Shaping a nanobody to a bacterial DUF4242 protein

How does a binder grip a surface that mixes small hydrophobic groups, charged side chains and exposed backbone? Covering the first sheds water favorably, but covering the others is costly unless they find polar partners. This site, on a bacterial DUF4242 domain-containing protein, spreads all three across a helix, a loop and a strand.

Target: MYIVVEHTITNPDVFFGLASRVAEAPSGINALQFFPSVSKDRAVCLWEAKSIDALKGFLEHLTAQSSRNTYYTVDSTKAMGLPSKKSAA

Starting nanobody: QVQLVETGGGLVQAGGSLRLSCVASGGAAIIIAMGWFRQAPGKERDFVAGIDWGNGKTYYQDSVKGRFTISRDNAKNTVYLQMNSLKPEDTAVYYCKALFIVLTSSPYFADVWGRGTLVTVSS

Modelled complex:
């Protein structure tokens, strides 16, 4: 399923330093898109995971020192502009 | 397409060492990070070690810290895992993973997994 994560960034330097650590995501948890605000106090991410709980299990630890996050499942039947089903890149 | 090929697995006695290699090839892509995961029988695939491809900063699961060392050779698009002081609980299939940016008009994140290499540590 597709999941939107809304970050409220409390420590921008730490938050933006985490990019390579996204690679620590276990199988089935995939980052797709990243939309940081110009002011660096917010970001919206698109992820693919089997559940919000699975994604939280990875992201809450990773971002604990740099953002507070909220999550919602995307209605894929109404969404526009989702990445085409990511086949092997 | 980016492809990953792992080598270096095998059978080793407890206390021994192995060095794994993973070569990335193919595709017009920017590698952000590479790393190693492992999957023991009946278990989930778990993170072992990762390296930032740009600055070389390393990250380790607590259970391997001090025993395993990840390193890279950017010129060869190769990541290595030096595994020392091996224990039977290190027995698993070890998978290489790369996180990269696909360079299109709207760039996006992608990852790829290798097919794995078996490490068996006998007591």

The structures and binding outcomes here are computed, not measured, and may be mistaken. Numbering is sequential along each chain, not an antibody scheme.

At the start, the nanobody's CDR1 and CDR2 meet the target helix at S20 and R21. Its framework rests on target E24, A25 and S27, while CDR3 stretches from target V22 to the strand at F34. Each round tests a nanobody mutation against the best design so far.

1. Problem: What does D111Q in CDR3 do? Solution: It ranks far higher than the start and is kept. The aspartate only grazes target I29 and N30, whereas glutamine packs against N30 and hydrogen bonds to the backbone of target A31. A longer, neutral side chain that can donate a hydrogen bond probably suits this strand better than a short acid.

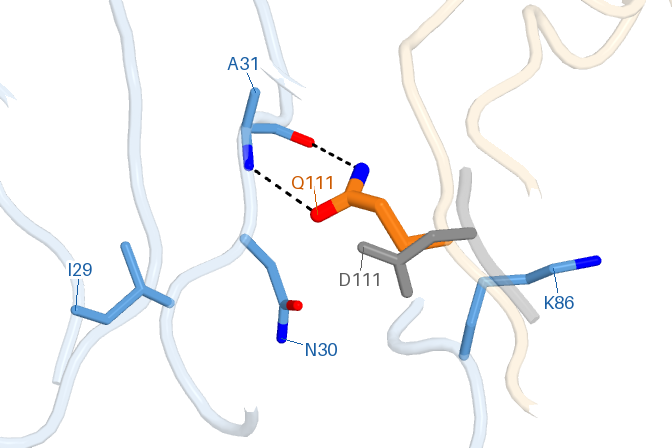
D111Q beside target I29, N30 and A31, with the old side chain gray, the new one orange and target residues blue. Dashes in these pictures mark polar contacts in a single prediction; a bond that most other predictions lack is treated as absent in the text.

2. Problem: How does Y59R in CDR2 fare? Solution: It outperforms the best design so far in silico and is carried forward. Tyrosine lies against target R21. Arginine retains that contact, despite the like charge, and adds packing and a salt bridge with target E24. Reaching this second helix residue plausibly accounts for the gain.

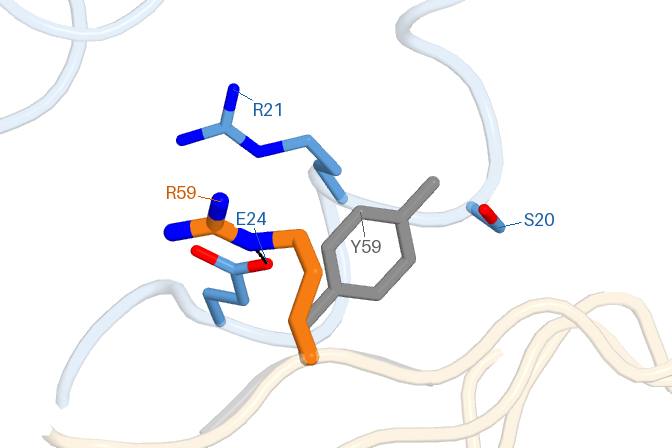
Y59R with target R21 and E24.

3. Problem: What happens with K97R in CDR3? Solution: The design ranks far lower, so lysine stays. Lysine packs on target A23 and hydrogen bonds to the backbone of A23 and A25. Arginine keeps the A25 bond but trades A23 for bonds to target N30 and the I29 backbone. The charge is unchanged, which suggests that lysine's compact tip fits the end of the helix better.

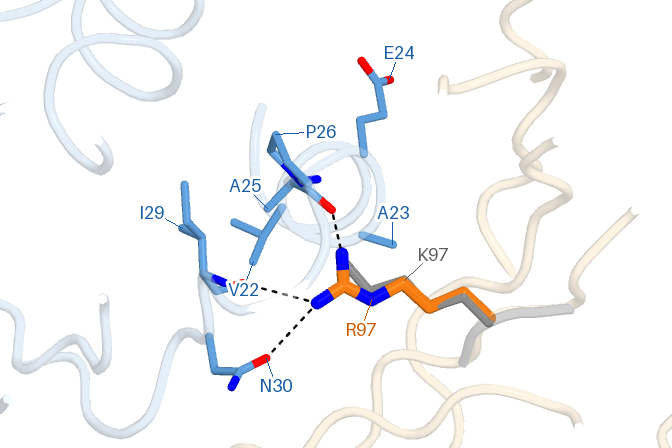
K97R with target A23, A25, I29 and N30.

4. Problem: What follows from A33F in CDR1? Solution: It underperforms by a wide margin in silico and is dropped. Alanine sits against target S20, while phenylalanine meets A23 instead. Nanobody F37, K97 and L99 lose their packing on target A25, A23 and V22, respectively, so the ring may be wedging the surfaces apart.

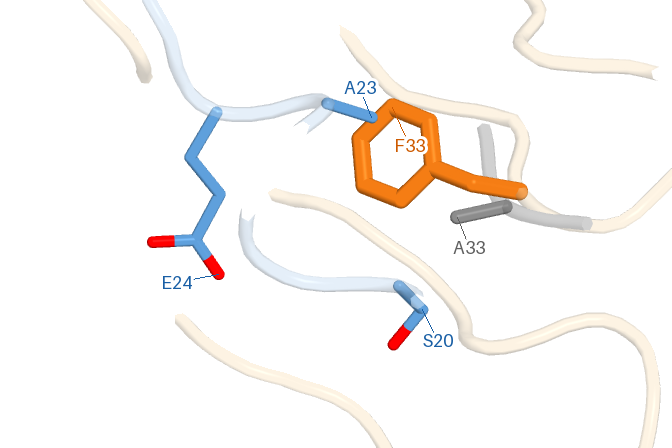
A33F with target S20 and A23.

5. Problem: Where does Y108W in CDR3 rank? Solution: Lower, and tyrosine remains. Tyrosine packs against target P83, outside the main site, but tryptophan gives this up and only brushes target L32. The larger ring seems unable to settle against the proline.

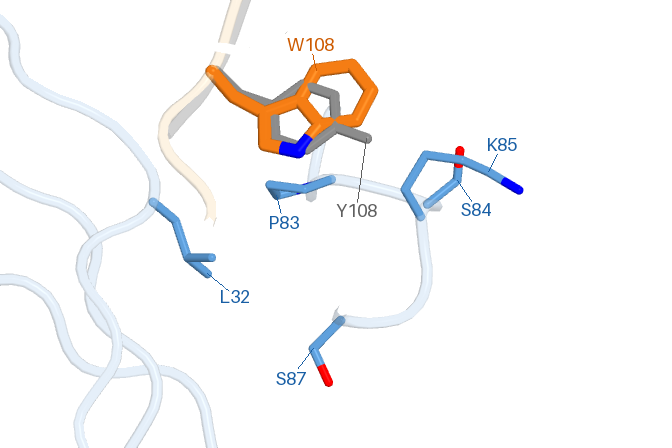
Y108W with target L32 and P83.

6. Problem: What is the effect of L99I in CDR3? Solution: The variant ranks far lower and is set aside. Both isomers pack on target V22 and A23, so the contacts do not explain the drop. Isoleucine branches closer to the backbone, which might fit poorly here.

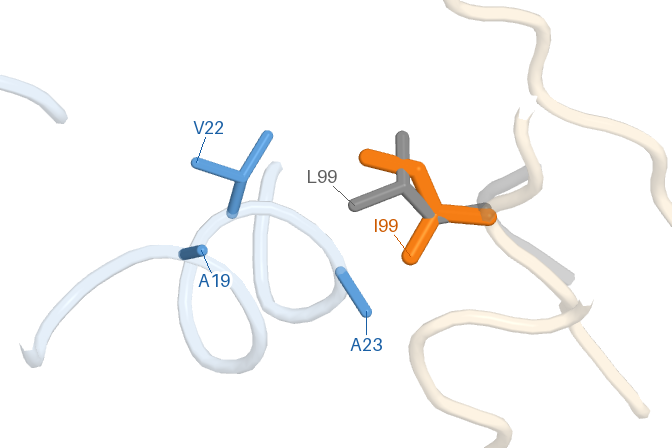
L99I with target V22 and A23.

7. Problem: How does L99F compare? Solution: It ranks higher and becomes the best design so far. Phenylalanine preserves leucine's contacts with target V22 and A23 and extends to A31, while nanobody I32 gains packing on target A19. The ring likely fills the hydrophobic space between helix and strand more completely.

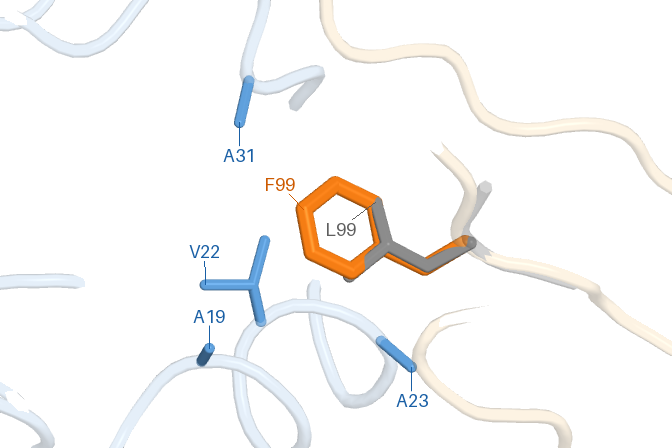
L99F with target V22, A23 and A31.

8. Problem: What does K97R do with F99 in place? Solution: Again it ranks far lower and is discarded. Arginine still bonds to the target's A25 backbone and picks up I29 and N30, but forfeits lysine's bond and packing at A23. Hydrogen bonds further along the loop apparently cannot replace that hold on the helix.

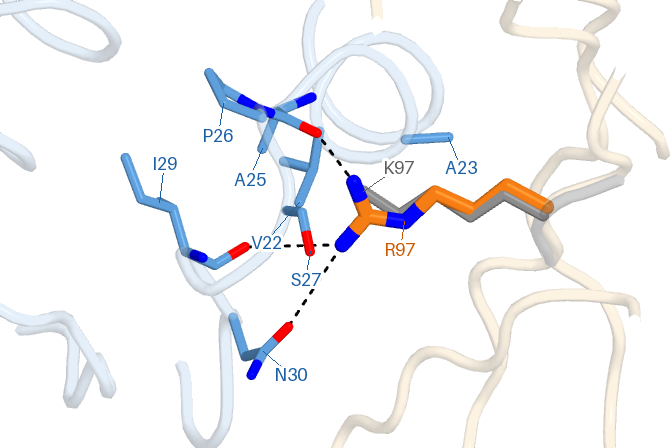
K97R with target A23, A25, I29 and N30.

9. Problem: What comes of F109I in CDR3? Solution: In silico it underperforms, so phenylalanine stays. Phenylalanine packs on target A31, L32 and F34, and its backbone hydrogen bonds to that of L32. Isoleucine keeps only the A31 and L32 packing, and nanobody I32 and F99 lose target A19 and A31, respectively. Branching near the backbone may disturb the pairing with the strand and shift neighboring contacts.

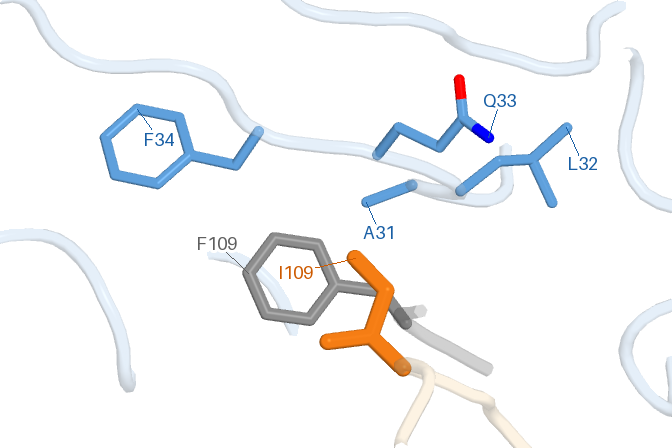
F109I with target A31, L32 and F34.

10. Problem: How does A110Y in CDR3 turn out? Solution: It ranks lower and is not kept. Alanine makes only glancing contact with target A31, whereas tyrosine hydrogen bonds to the backbone of target K86. The contacts leave the decline unexplained, though a bond near the target's possibly mobile tail may be worth little.

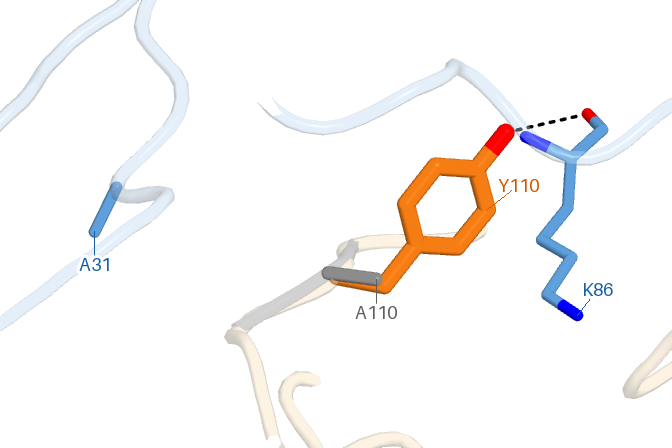
A110Y with target A31 and K86.

11. Problem: What does R59Q in CDR2 change? Solution: The ranking is about level, and arginine is retained. Glutamine still packs on target R21 and E24, shedding both the salt bridge and the nearby like charge. Those two effects may cancel, or packing on both residues may matter more than charge.

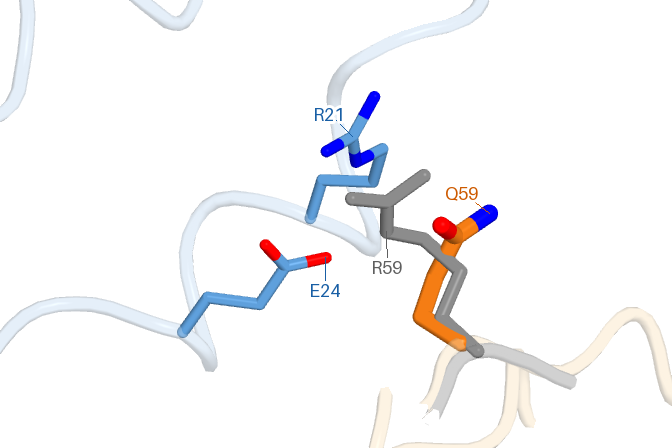
R59Q with target R21 and E24.

12. Problem: Where does F109L place? Solution: It roughly ties with the best design so far, which stays unchanged. Leucine packs on target A31 and L32, swaps F34 for Q33, and preserves the backbone hydrogen bond to L32. Since isoleucine loses that bond and ranks lower, backbone pairing looks more important here than an aromatic ring.

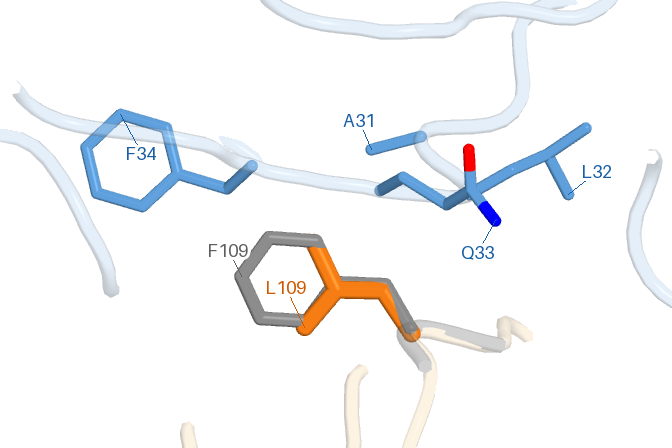
F109L with target A31, L32, Q33 and F34.

13. Problem: What results from K97W? Solution: It underperforms heavily in silico and is dropped. No reliable binding arrangement emerges, so tryptophan's contacts are unknown. A rigid, bulky ring presumably cannot reproduce lysine's bonds to the backbone of target A23 and A25.

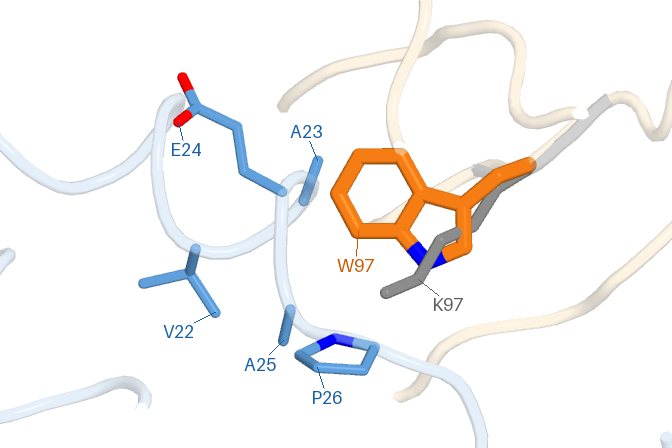
K97W laid onto the earlier design's pose, with target A23 and A25.

14. Problem: How does V112I in CDR3 perform? Solution: Its rank is essentially unchanged, and valine stays. Valine has no consistent contact with the target, and isoleucine merely skims target A88. The extra carbon probably lies too far from the interface to matter.

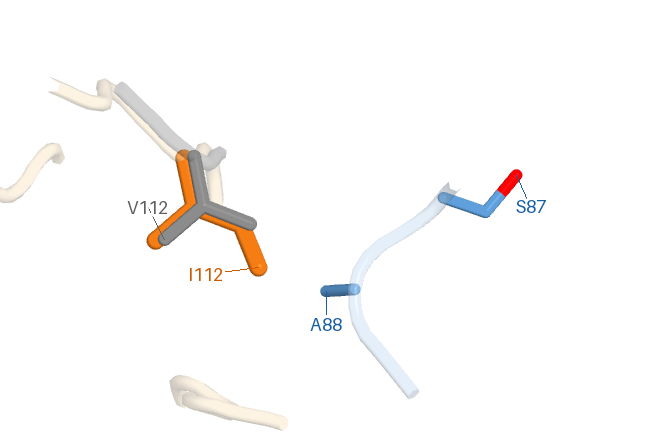
V112I with target S87 and A88.

15. Problem: What does F99S do? Solution: The design ranks far lower and is rejected. Phenylalanine covers target V22, A23 and A31, but with serine the complex cannot be modelled with confidence. A small polar group would likely leave this hydrophobic patch unfilled.

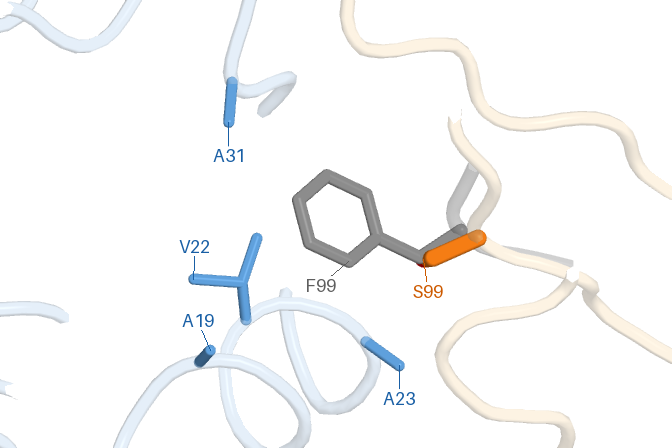
F99S with target V22, A23 and A31.

16. Problem: And F99N? Solution: This too ranks far lower, leaving F99 in place. The model finds no dependable placement on the target. Asparagine is larger than serine, but its amide is presumably a poor partner for the nonpolar side chains of target V22, A23 and A31.

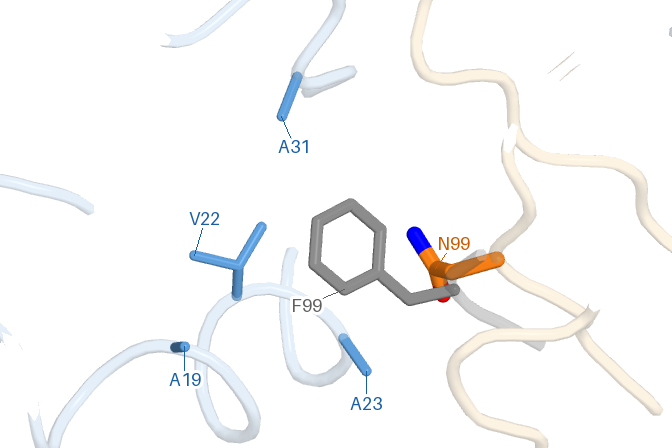
F99N with target V22, A23 and A31.

17. Problem: What is the outcome of A33L in CDR1? Solution: It greatly underperforms in silico, so alanine remains. Alanine fits against target S20, while the leucine variant has no trustworthy docked structure. Together with A33F, this suggests there is little room against the helix.

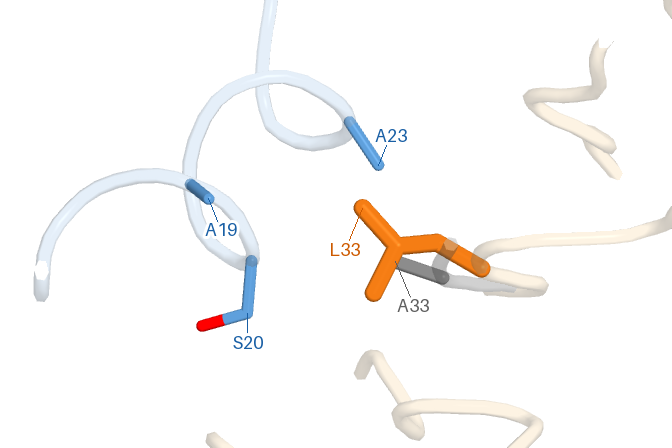
A33L with target A19, S20 and A23.

The best design overall is D111Q/Y59R/L99F. It ranks far higher than the start, and its interface is predicted with confidence.

Final nanobody: QVQLVETGGGLVQAGGSLRLSCVASGGAAIIIAMGWFRQAPGKERDFVAGIDWGNGKTRYQDSVKGRFTISRDNAKNTVYLQMNSLKPEDTAVYYCKAFFIVLTSSPYFAQVWGRGTLVTVSS

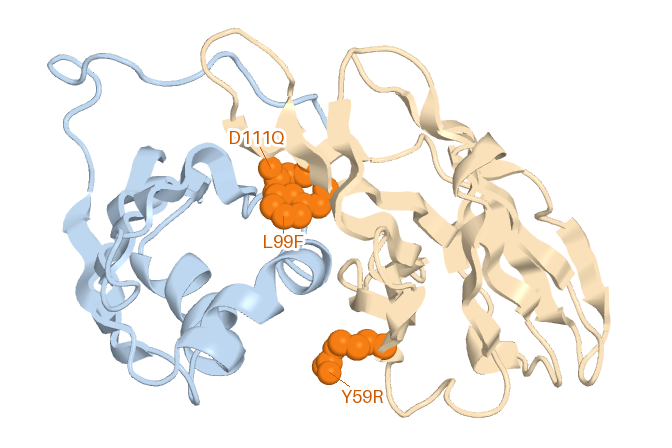
The final complex, with the target pale blue, the nanobody pale orange and the side chains changed by D111Q/Y59R/L99F as orange spheres.

What does this target want from a binder? The predictions favor a large hydrophobic side chain at nanobody position 99, phenylalanine above the others tried, spanning target V22, A23 and A31. They favor lysine at 97 for the backbone of target A23 and A25, and a small alanine at 33 against target S20. Along the strand, they favor glutamine at 111 bonding to target A31, and phenylalanine or leucine at 109, which preserve backbone pairing with target L32. At 59, arginine and glutamine serve about equally, both reaching target R21 and E24. Nanobody I32, F37, F47, D52 and W113 complete the modelled interface, but their alternatives are untested.

The predictions disfavor bulk at 33, arginine or tryptophan at 97, small polar residues at 99, isoleucine at 99 or 109, tryptophan at 108 and tyrosine at 110. Throughout, they favor a close fit to the helix and strand over added size or extra hydrogen bonds at the margins.